A phenylalanine in a loop of biotin carboxyl carrier protein, from Marinilabiliaceae, is the landmark of the site studied here. The binder is an antibody Fv. Every structure is a prediction, and every verdict on binding is inferred from those structures rather than measured.

The target sequence is: MKTLAKNGNRQEEIKVLNRDGSLLTVAIGEREYTLDIEKVENGVYSVLHKGKSHNMEIIKNGNKNHYTVNTQYKSFDIEIAPATPAANRTAKNGKLIEKIKAPIPGKIVSVKVKIGDLVEANQTLIVLSAMKMENELKSPIKGVVKDVTVKKDDVVRENFVLVEVKALD

The starting design is: VH: QVQLQQPGAEVVKPGASVRLSCKASGYTRTSDFINWVKQRPGQGLEWIGNIYTDDGGTNHNEKFKSKATLTADTSSSTAYMQLSSLTSDDSAVYYCARYYYSPDESGYWGQGTTLTVSS VL: DVQMTQSPASLSVSVGETVTITCRASENVDFMVAWYQQKQGKSPQLLVYAASSLGAGVPSRFSGSGSGTQYSLKINSLQSEDFGSYYCQHSLSSTDTFGSGTKLEIK

Predicted starting complex, target first:
């Protein structure tokens, strides 16, 4: 399972590789970490890594998927999301419709799908150009394209819904 | 053809509230940002805020955050702006607008509603 | 909050002249600048979006340019129908800001 963790402008993709008792092995980007994690009390954890102990308090904020992580010297605000950019879920007859939004303002370089297409997870749907850089916007799920709201050369506002994908089963 | 329909004029008393409407027609896109813009006589354009009709999310110019409440009714394709605690400074033309930028499609502006706040 | 400082406030020029209107953003806004024309008693009309892209149906005598914090609208070979007010706008982000406007009067 892949998860995206955000702290300000920093983002890291996290994948749990193994769990054995208190030992957790995770991949963060291309690097692996083995962590010995113990829950000390509600919301308080002791994490041992390479012989160094890190105590932290994890507080769920009022906003969904947002956590404040307090350590002895620093506090971090972490947002947890699926490992896809700008994905947002909106239920139509449940919670199985993903809305792919523009993460930044930009110009539509190409639209690679049409209504009715079957798409795989991580399949590129839209290429968005901003700041001389192309951004591939990918489906977070396997599903059927329900709507496409843009065409090549359109300029879109931040958070504009570009594609909707309805999950299979 | 795409149109944003606004009533031409509204006259209200100081201290009252008013709800201005903006009805979209001829539009194939189901969701968009609807922007509201104020223009006092002889003055420039001032952005009030917008609403995204997909989820009802709003953004405001901080100056208008307590003055203007933005809502939308997707079943009637109508956006609304309620202005509260009206004073003579609120007398202006109020436009609704969709700024969709495309080689083939210009943005669309309503004709504006002239609001007069008068005793 | 982005502020847009537009100049000049007014111009009086003859048909056939070339006019340049400028807009300075309080911070880097990249390509997120639009230009609008407003004729007396009418709604604003888009001229330029994304700093330099012409809106649909806009005459080629209009052009936009700029980057960072400095942007311009140029009108080549001014026509009598070009009189009115002109506004720059920062948009496409979460909030929008209009410039103070330029009145263009034709002699």
């Amino acid at each position: 399972m892949k998860t995206l963790a955000k702290n300000g402008n920093r983002q890291e993709e996290i994948k749990v590789l193994n769990r054995d008792g208190s030992l957790l092995t995770v991949a963060i980007g291309e690097r692996e970490y083995t962590l010995d994690i113990e829950k000390v009390e509600n919301g308080v954890y002791s994490v041992l890594h390479k012989g160094k102990s890190h105590n932290m308090e994890i507080i769920k904020n009022g906003n969904k998927n947002h956590y404040t992580v307090n350590t002895q010297y620093k506090s971090f605000d972490i947002e947890i999301a699926p490992a896809t950019p700008a994905a947002n879920r909106t239920a139509k007859n449940g919670k199985l419709i993903e809305k792919i939004k523009a993460p930044i303002p930009g110009k539509i370089v190409s639209v690679k799908v049409k209504i009715g297409d079957l798409v795989e997870a991580n399949q590129t749907l839209i290429v968005l150009s901003a700041m001389k850089m192309e951004n591939e916007l990918k489906s977070p799920i396997k599903g059927v394209v329900k709507d496409v709201t843009v065409k090549k050369d359109d300029v879109v506002r931040e958070n504009f819904v570009l594609v909707e994908v309805k999950a299979l089963d | 053809q795409v149109q944003l329909q606004q009533p031409g004029a509204e006259v209200v008393k100081p201290g009252a509230s008013v709800r201005l409407s903006c009805k979209a027609s001829g539009y194939t896109r189901t969701s968009d940002f609807i922007n509201w813009v104020k223009q006092r006589p002889g003055q420039g354009l001032e952005w009030i805020g917008n609403i995204y009709t997909d989820d009802g999310g709003t953004n405001h110019n901080e100056k208008f955050k307590s003055k203007a409440t933005l809502t939308a009714d997707t079943s009637s394709s109508t956006a609304y702006m309620q202005l509260s605690s009206l004073t003579s400074d609120d007398s202006a033309v109020y436009y609704c607008a969709r700024y969709y930028y495309s080689p083939d499609e210009s943005g669309y502006w309503g004709q504006g509603t002239t609001l007069t706040v008068s005793s | 909050d982005v502020q847009m400082t537009q100049s000049p406030a007014s111009l009086s020029v003859s048909v056939g002249e070339t006019v340049t209107i400028t807009c300075r953003a309080s911070e880097n806004v990249d390509f997120m600048v639009a230009w609008y024309q407003q004729k007396q008693g009418k709604s604003p009309q888009l001229l330029v979006y994304a700093a330099s892209s012409l809106g649909a149906g806009v005459p080629s005598r209009f052009s936009g340019s700029g980057s960072g914090t400095q942007y311009s609208l140029k009108i080549n070979s001014l026509q009598s129908e070009d009189f009115g007010s002109y506004y720059c706008q920062h948009s496409l982000s979460s909030t929008d800001t209009f410039g103070s406007g330029t009145k263009l009067e034709i002699k």

Numbering is sequential along each chain. Binder residues are marked heavy or light, and unmarked residues belong to the target. At the outset, the phenylalanine, F160, meets heavy F33, Y52 and Y100. Heavy CDR-H3 lies along the strand from D153 to V155, while light CDR-L3 reaches P105, R157 and E158. This design begins as the current lead.

Trial 1, heavy Y52H + light S91D, comes out behind in the prediction. Heavy Y52, in CDR-H2, rests against F160 and V161 and hydrogen-bonds to the V161 backbone, whereas light S91 has no stable partner. Histidine is shorter and more polar, but the variant cannot be placed reliably, so the cause is uncertain.

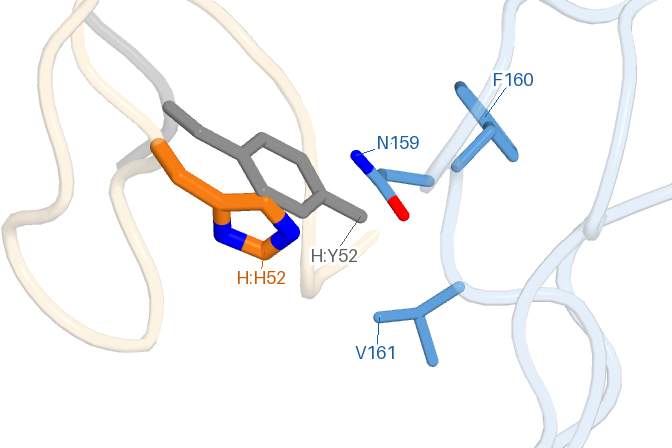
Heavy Y52H near N159, F160 and V161, with the old side chain gray, the new one orange and target residues blue. Throughout, dashed lines are the polar contacts of just the one model drawn; the text counts only contacts that most of the models share.

Trial 2, heavy D54W + heavy D104R, is computed to be probably unfavorable. In CDR-H2, tryptophan still touches K99 but gives up the aspartate's salt bridge to it. The CDR-H3 arginine pairs with D154 yet brings positive charge close to K151. The binder shifts, and heavy S102 loses its hydrogen bond to K151.

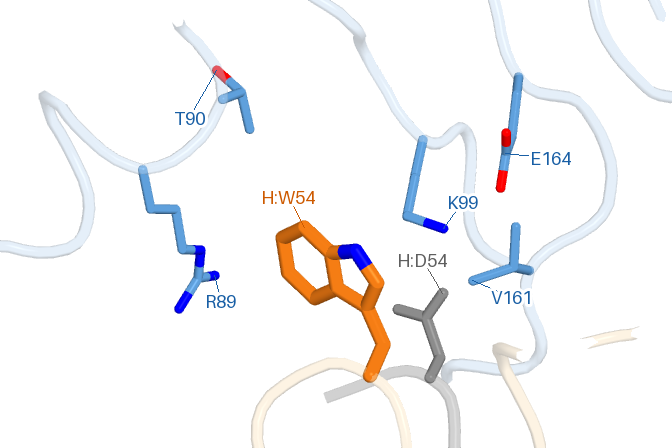
Heavy D54W near K99, V161 and E164.

Trial 3, heavy R29S + heavy Y101H, falls behind in the prediction. Heavy R29, in CDR-H1, only grazes T149 and F160, and heavy Y101 bonds to V155 backbone to backbone. Histidine could in principle do likewise, and without a dependable pose the contacts offer no explanation.

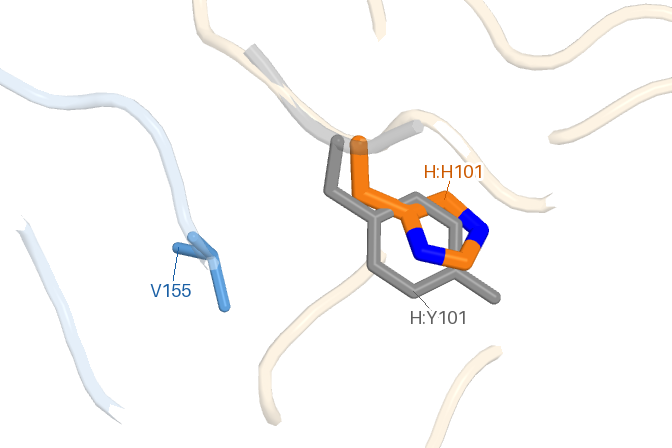
Heavy Y101H beside V155, overlaid on the earlier pose.

Trial 4, heavy Y101T + light S93H, is computed to be strongly unfavorable. Both original residues bond through their backbones, heavy Y101 to V155 and light S93 to R157. Side chains can influence a loop's shape, but that remains conjecture here because the variant's placement is uncertain.

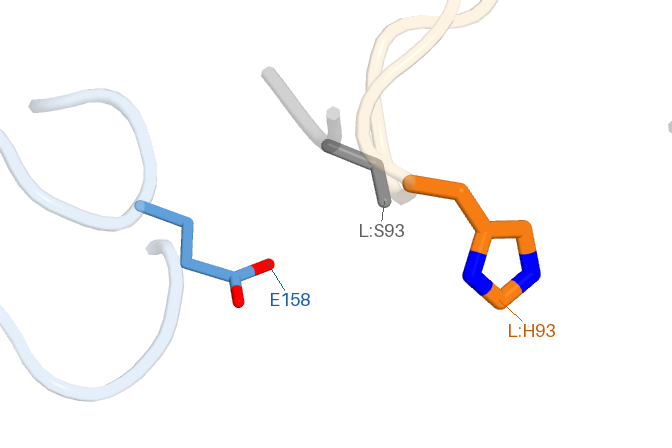
Light S93H beside E158, overlaid on the earlier pose.

Trial 5, heavy F33L + heavy Y100D, comes out far behind in the prediction. Heavy F33 lies against R157 and F160, while heavy Y100 touches F160 and hydrogen-bonds to D154. No trustworthy pose emerges. Removing both rings and putting an acid near D154 are plausible costs.

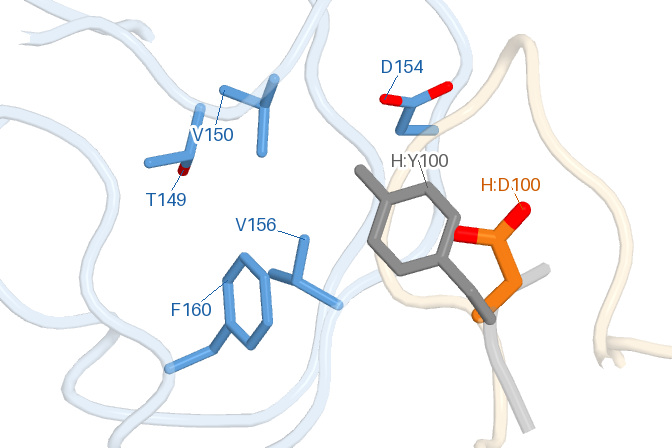
Heavy Y100D near D154, V156 and F160, overlaid on the earlier pose.

Trial 6, heavy D54Y + heavy Y101F, comes out ahead in the prediction and becomes the current lead. Heavy D54 paired with K99 but sat near the like charge of E164. Tyrosine touches K99, V161 and E164 and hydrogen-bonds to E164, which may outweigh the lost salt bridge. Heavy F101 keeps the backbone bond to V155.

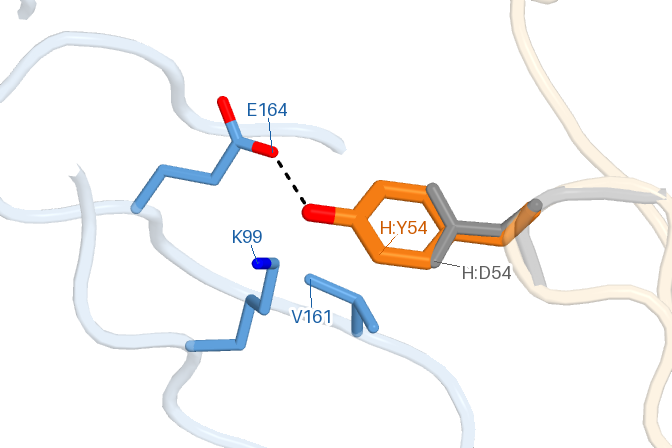
Heavy D54Y among K99, V161 and E164, with the old binder overlaid on the new pose.

Trial 7, heavy S31K + heavy Y99F, is computed to be favorable, and both mutations join the current lead. Heavy K31 only brushes F160, as the serine did, and heavy F99 comes just within reach of R157. Heavy S102 still touches D154 but loses its hydrogen bond there. These small changes do not explain the gain.

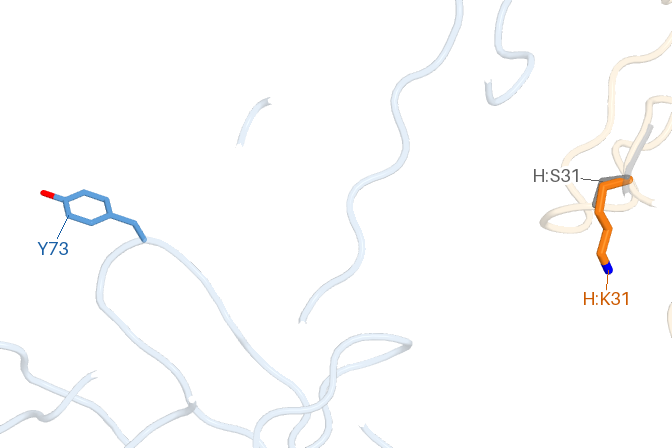
Heavy S31K with the target's Y73.

Trial 8, heavy Y52P + heavy Y100L, lands far behind in the prediction. Proline abandons the tyrosine's contacts with F160 and V161. Leucine gives up the hydrogen bond to D154 but lies against V156, R157 and F160. The binder shifts, and heavy Y54 loses its K99 contact and E164 hydrogen bond, suggesting a loosened CDR-H2.

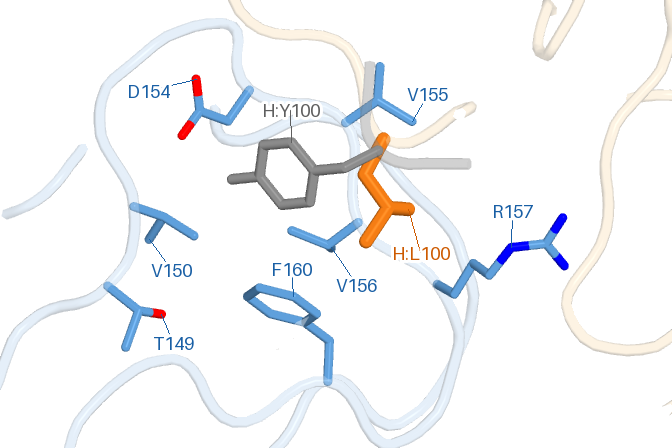
Heavy Y100L near D154, V156, R157 and F160.

Trial 9, heavy Y52N + heavy D104N, is computed to be unfavorable. At heavy 52, asparagine only skims N159 and V161, apparently a poor substitute for the tyrosine ring. At heavy 104, neutralizing the charge removes the current lead's salt bridge to K151. Heavy Y54 again loses its bond to E164.

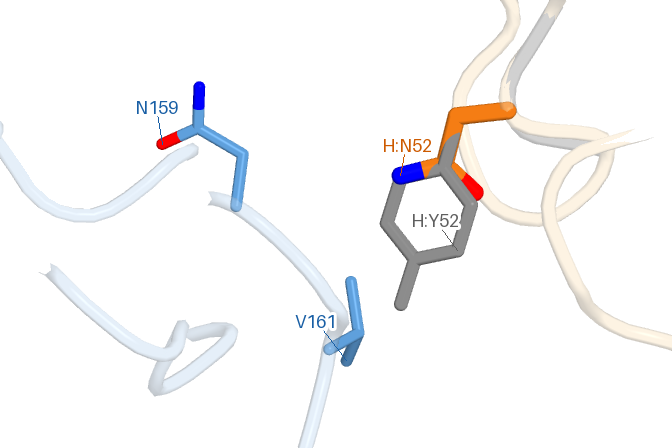
Heavy Y52N near N159 and V161, with the old binder overlaid on the new pose.

Trial 10, heavy N50W + heavy Y100I, comes out ahead in the prediction and takes over as the current lead. Tryptophan in CDR-H2 settles against R157, which asparagine hardly reached, and its broad ring suits arginine's flat, charged group. Isoleucine nestles against V156, R157 and F160, while heavy S102 hydrogen-bonds to D154 in the tyrosine's stead. Leucine made similar contacts in trial 8, so that loss may owe more to the proline.

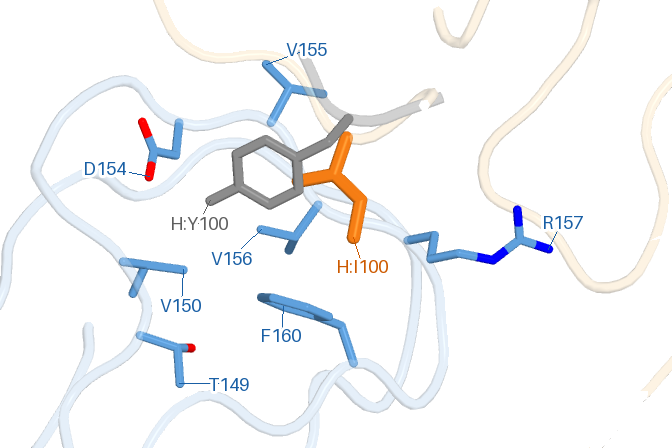
Heavy Y100I near D154, V156, R157 and F160.

Trial 11, heavy R29A + light M32W, is computed to be strongly unfavorable. In the current lead, heavy R29 bonds to the T149 backbone, pairs with D154 and touches F160, and alanine does none of this. The CDR-L1 tryptophan adds V155 to methionine's contacts with P105 and G106, but heavy I100 parts from V156, R157 and F160. Either a missing anchor or excess bulk could be responsible.

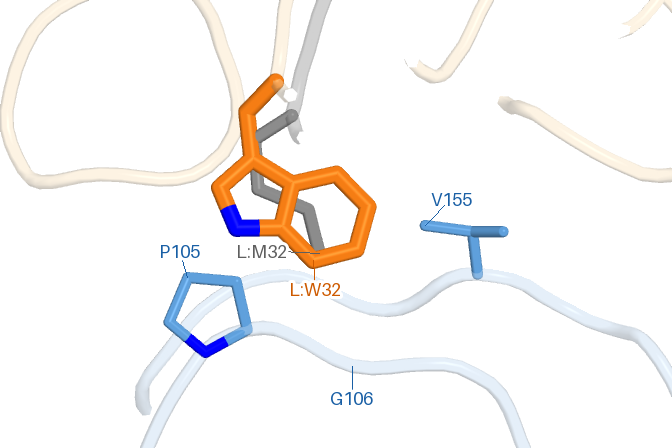
Light M32W beside P105, G106 and V155.

Trial 12, heavy Y54D + heavy P103Q, trails far behind in the prediction. Aspartate restores the K99 salt bridge, but gives up V161 and again brings negative charge near E164. Glutamine scarcely reaches D153, where proline sat snugly. Together with trial 6, this suggests that heavy 54 prefers tyrosine, though neither trial isolates it.

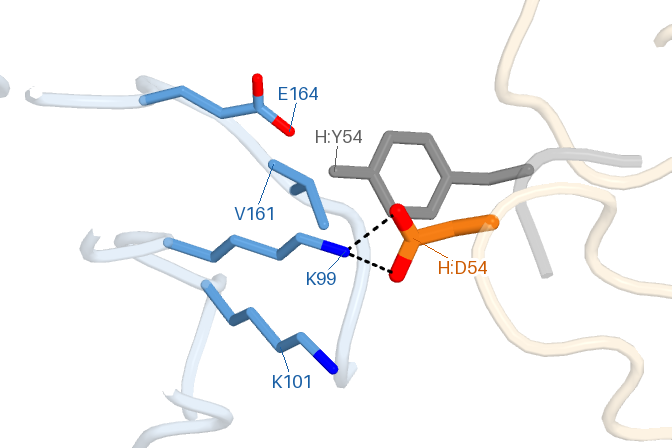
Heavy Y54D near K99, K101, V161 and E164.

Trial 13, heavy I100Y + heavy F101Y, is computed to be strongly unfavorable. Heavy Y101 keeps the V155 backbone bond. Heavy Y100 regains its hydrogen bond to D154 but forfeits isoleucine's contacts with V156, R157 and F160. Heavy R29 and S102 lose their bonds to D154, and heavy W50 leaves R157, so tyrosine seems to fit poorly among these neighbors.

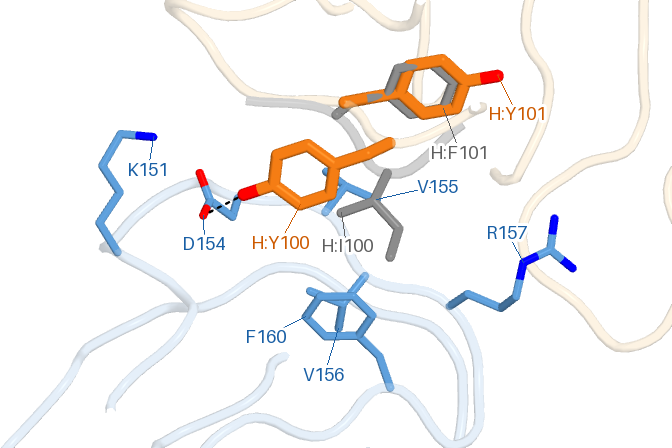
Heavy I100Y + heavy F101Y beside D154, V155, V156, R157 and F160.

Trial 14, light A50G + light S93H, comes out about level in the prediction, and the current lead stays. Glycine drops the CDR-L2 contact with V155, which light M32 picks up. Histidine loses the backbone bond to R157, and light S94 bonds to E158 in place of light L92. These exchanges may roughly cancel.

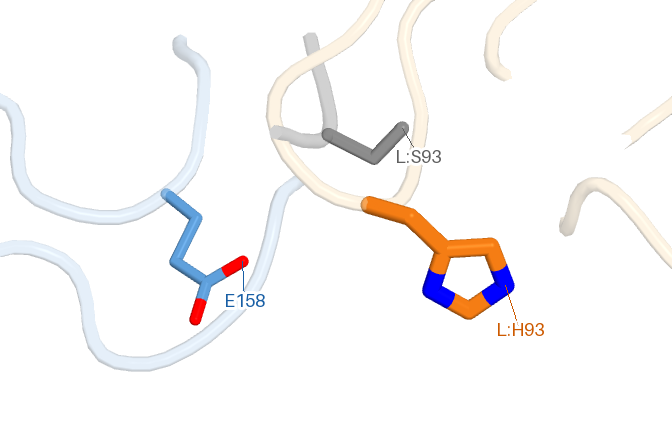
Light S93H beside E158, with the old binder overlaid on the new pose.

Trial 15, light M32T + light L92R, is computed to be strongly unfavorable. Light M32 covers P105 and G106, and light L92 fits against P105, V156 and R157. The variant has no reliable pose, but shortening one nonpolar side chain and adding positive charge near R157 could both hurt.

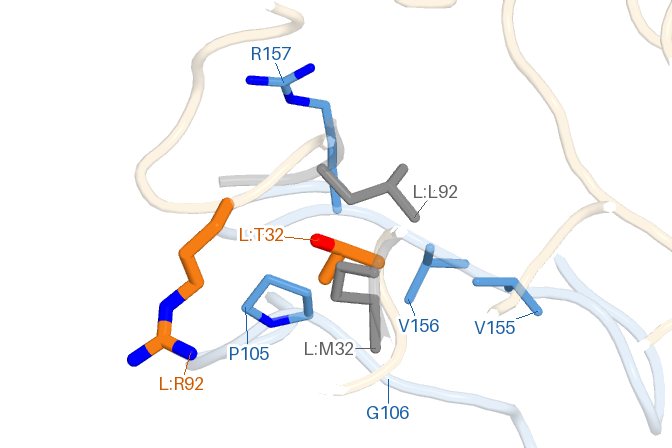
Light M32T + light L92R near P105, G106, V156 and R157, overlaid on the earlier pose.

Trial 16, heavy D32E + heavy W50Y, ends far behind in the prediction. Glutamate loses a faint touch on F160, and tyrosine still meets R157, though with a smaller ring. The larger changes lie elsewhere: heavy K31 gains salt bridges to D147 and E164, while heavy R29 loses D154 and F160, and heavy I100 loses V156. The new charge pairs apparently do not compensate.

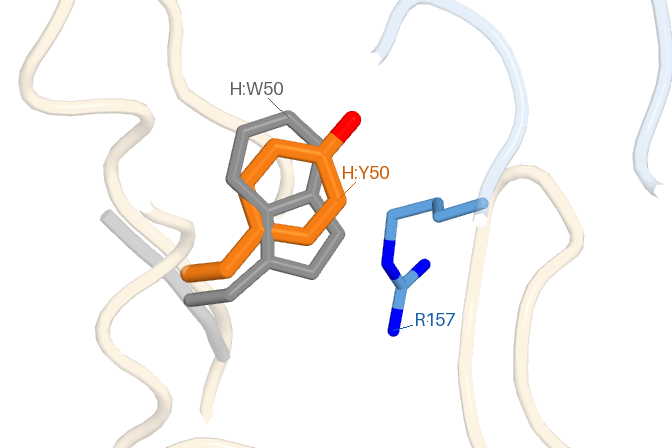
Heavy W50Y against R157.

Trial 17, heavy Y52K + light L92F, is computed to be strongly unfavorable. Lysine removes the ring that lies on F160 and V161, and phenylalanine may crowd leucine's place beside P105 and V156. The model finds no convincing pose to confirm either idea.

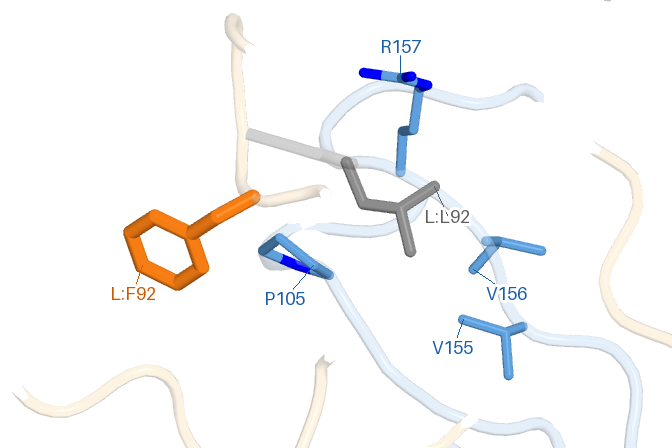
Light L92F near P105, V155, V156 and R157.

The best design overall comes from trial 10 and is far ahead of the start in the prediction, with a confidently modelled interface. It carries heavy S31K + N50W + D54Y + Y99F + Y100I + Y101F and an unchanged light chain.

Its sequence is: VH: QVQLQQPGAEVVKPGASVRLSCKASGYTRTKDFINWVKQRPGQGLEWIGWIYTYDGGTNHNEKFKSKATLTADTSSSTAYMQLSSLTSDDSAVYYCARFIFSPDESGYWGQGTTLTVSS VL: DVQMTQSPASLSVSVGETVTITCRASENVDFMVAWYQQKQGKSPQLLVYAASSLGAGVPSRFSGSGSGTQYSLKINSLQSEDFGSYYCQHSLSSTDTFGSGTKLEIK

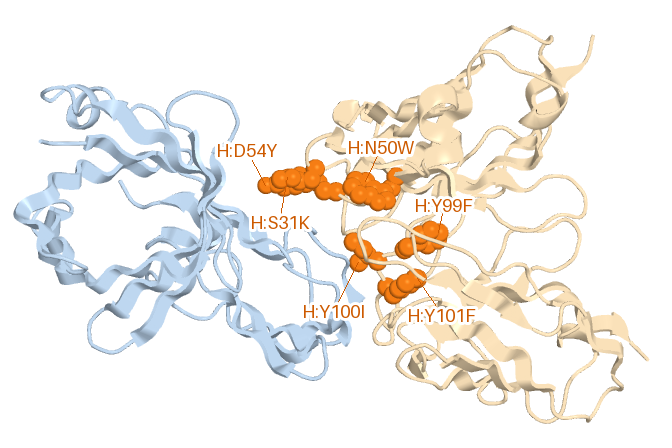
The final complex, with the target pale blue, the binder pale orange and the mutated side chains as orange spheres.

Because mutations come in pairs, each single preference is an inference. The predictions favor close packing around R157 and F160, with phenylalanine at heavy 33, tryptophan at heavy 50 and an aliphatic isoleucine at heavy 100. They favor tyrosines at heavy 52 and 54, covering V161 and bonding to its backbone and to E164. Along the strand, they favor heavy R29 and S102 engaging D154, heavy F101 pairing with the V155 backbone, and heavy P103 against D153. Near P105, they favor medium-sized nonpolar side chains at light 32 and 92, while light 50 and 93 appear more tolerant.

They disfavor replacing heavy Y52 or R29, placing an acid near E164 or at heavy 100, and accepting new salt bridges at the expense of packing on V156, R157 and F160.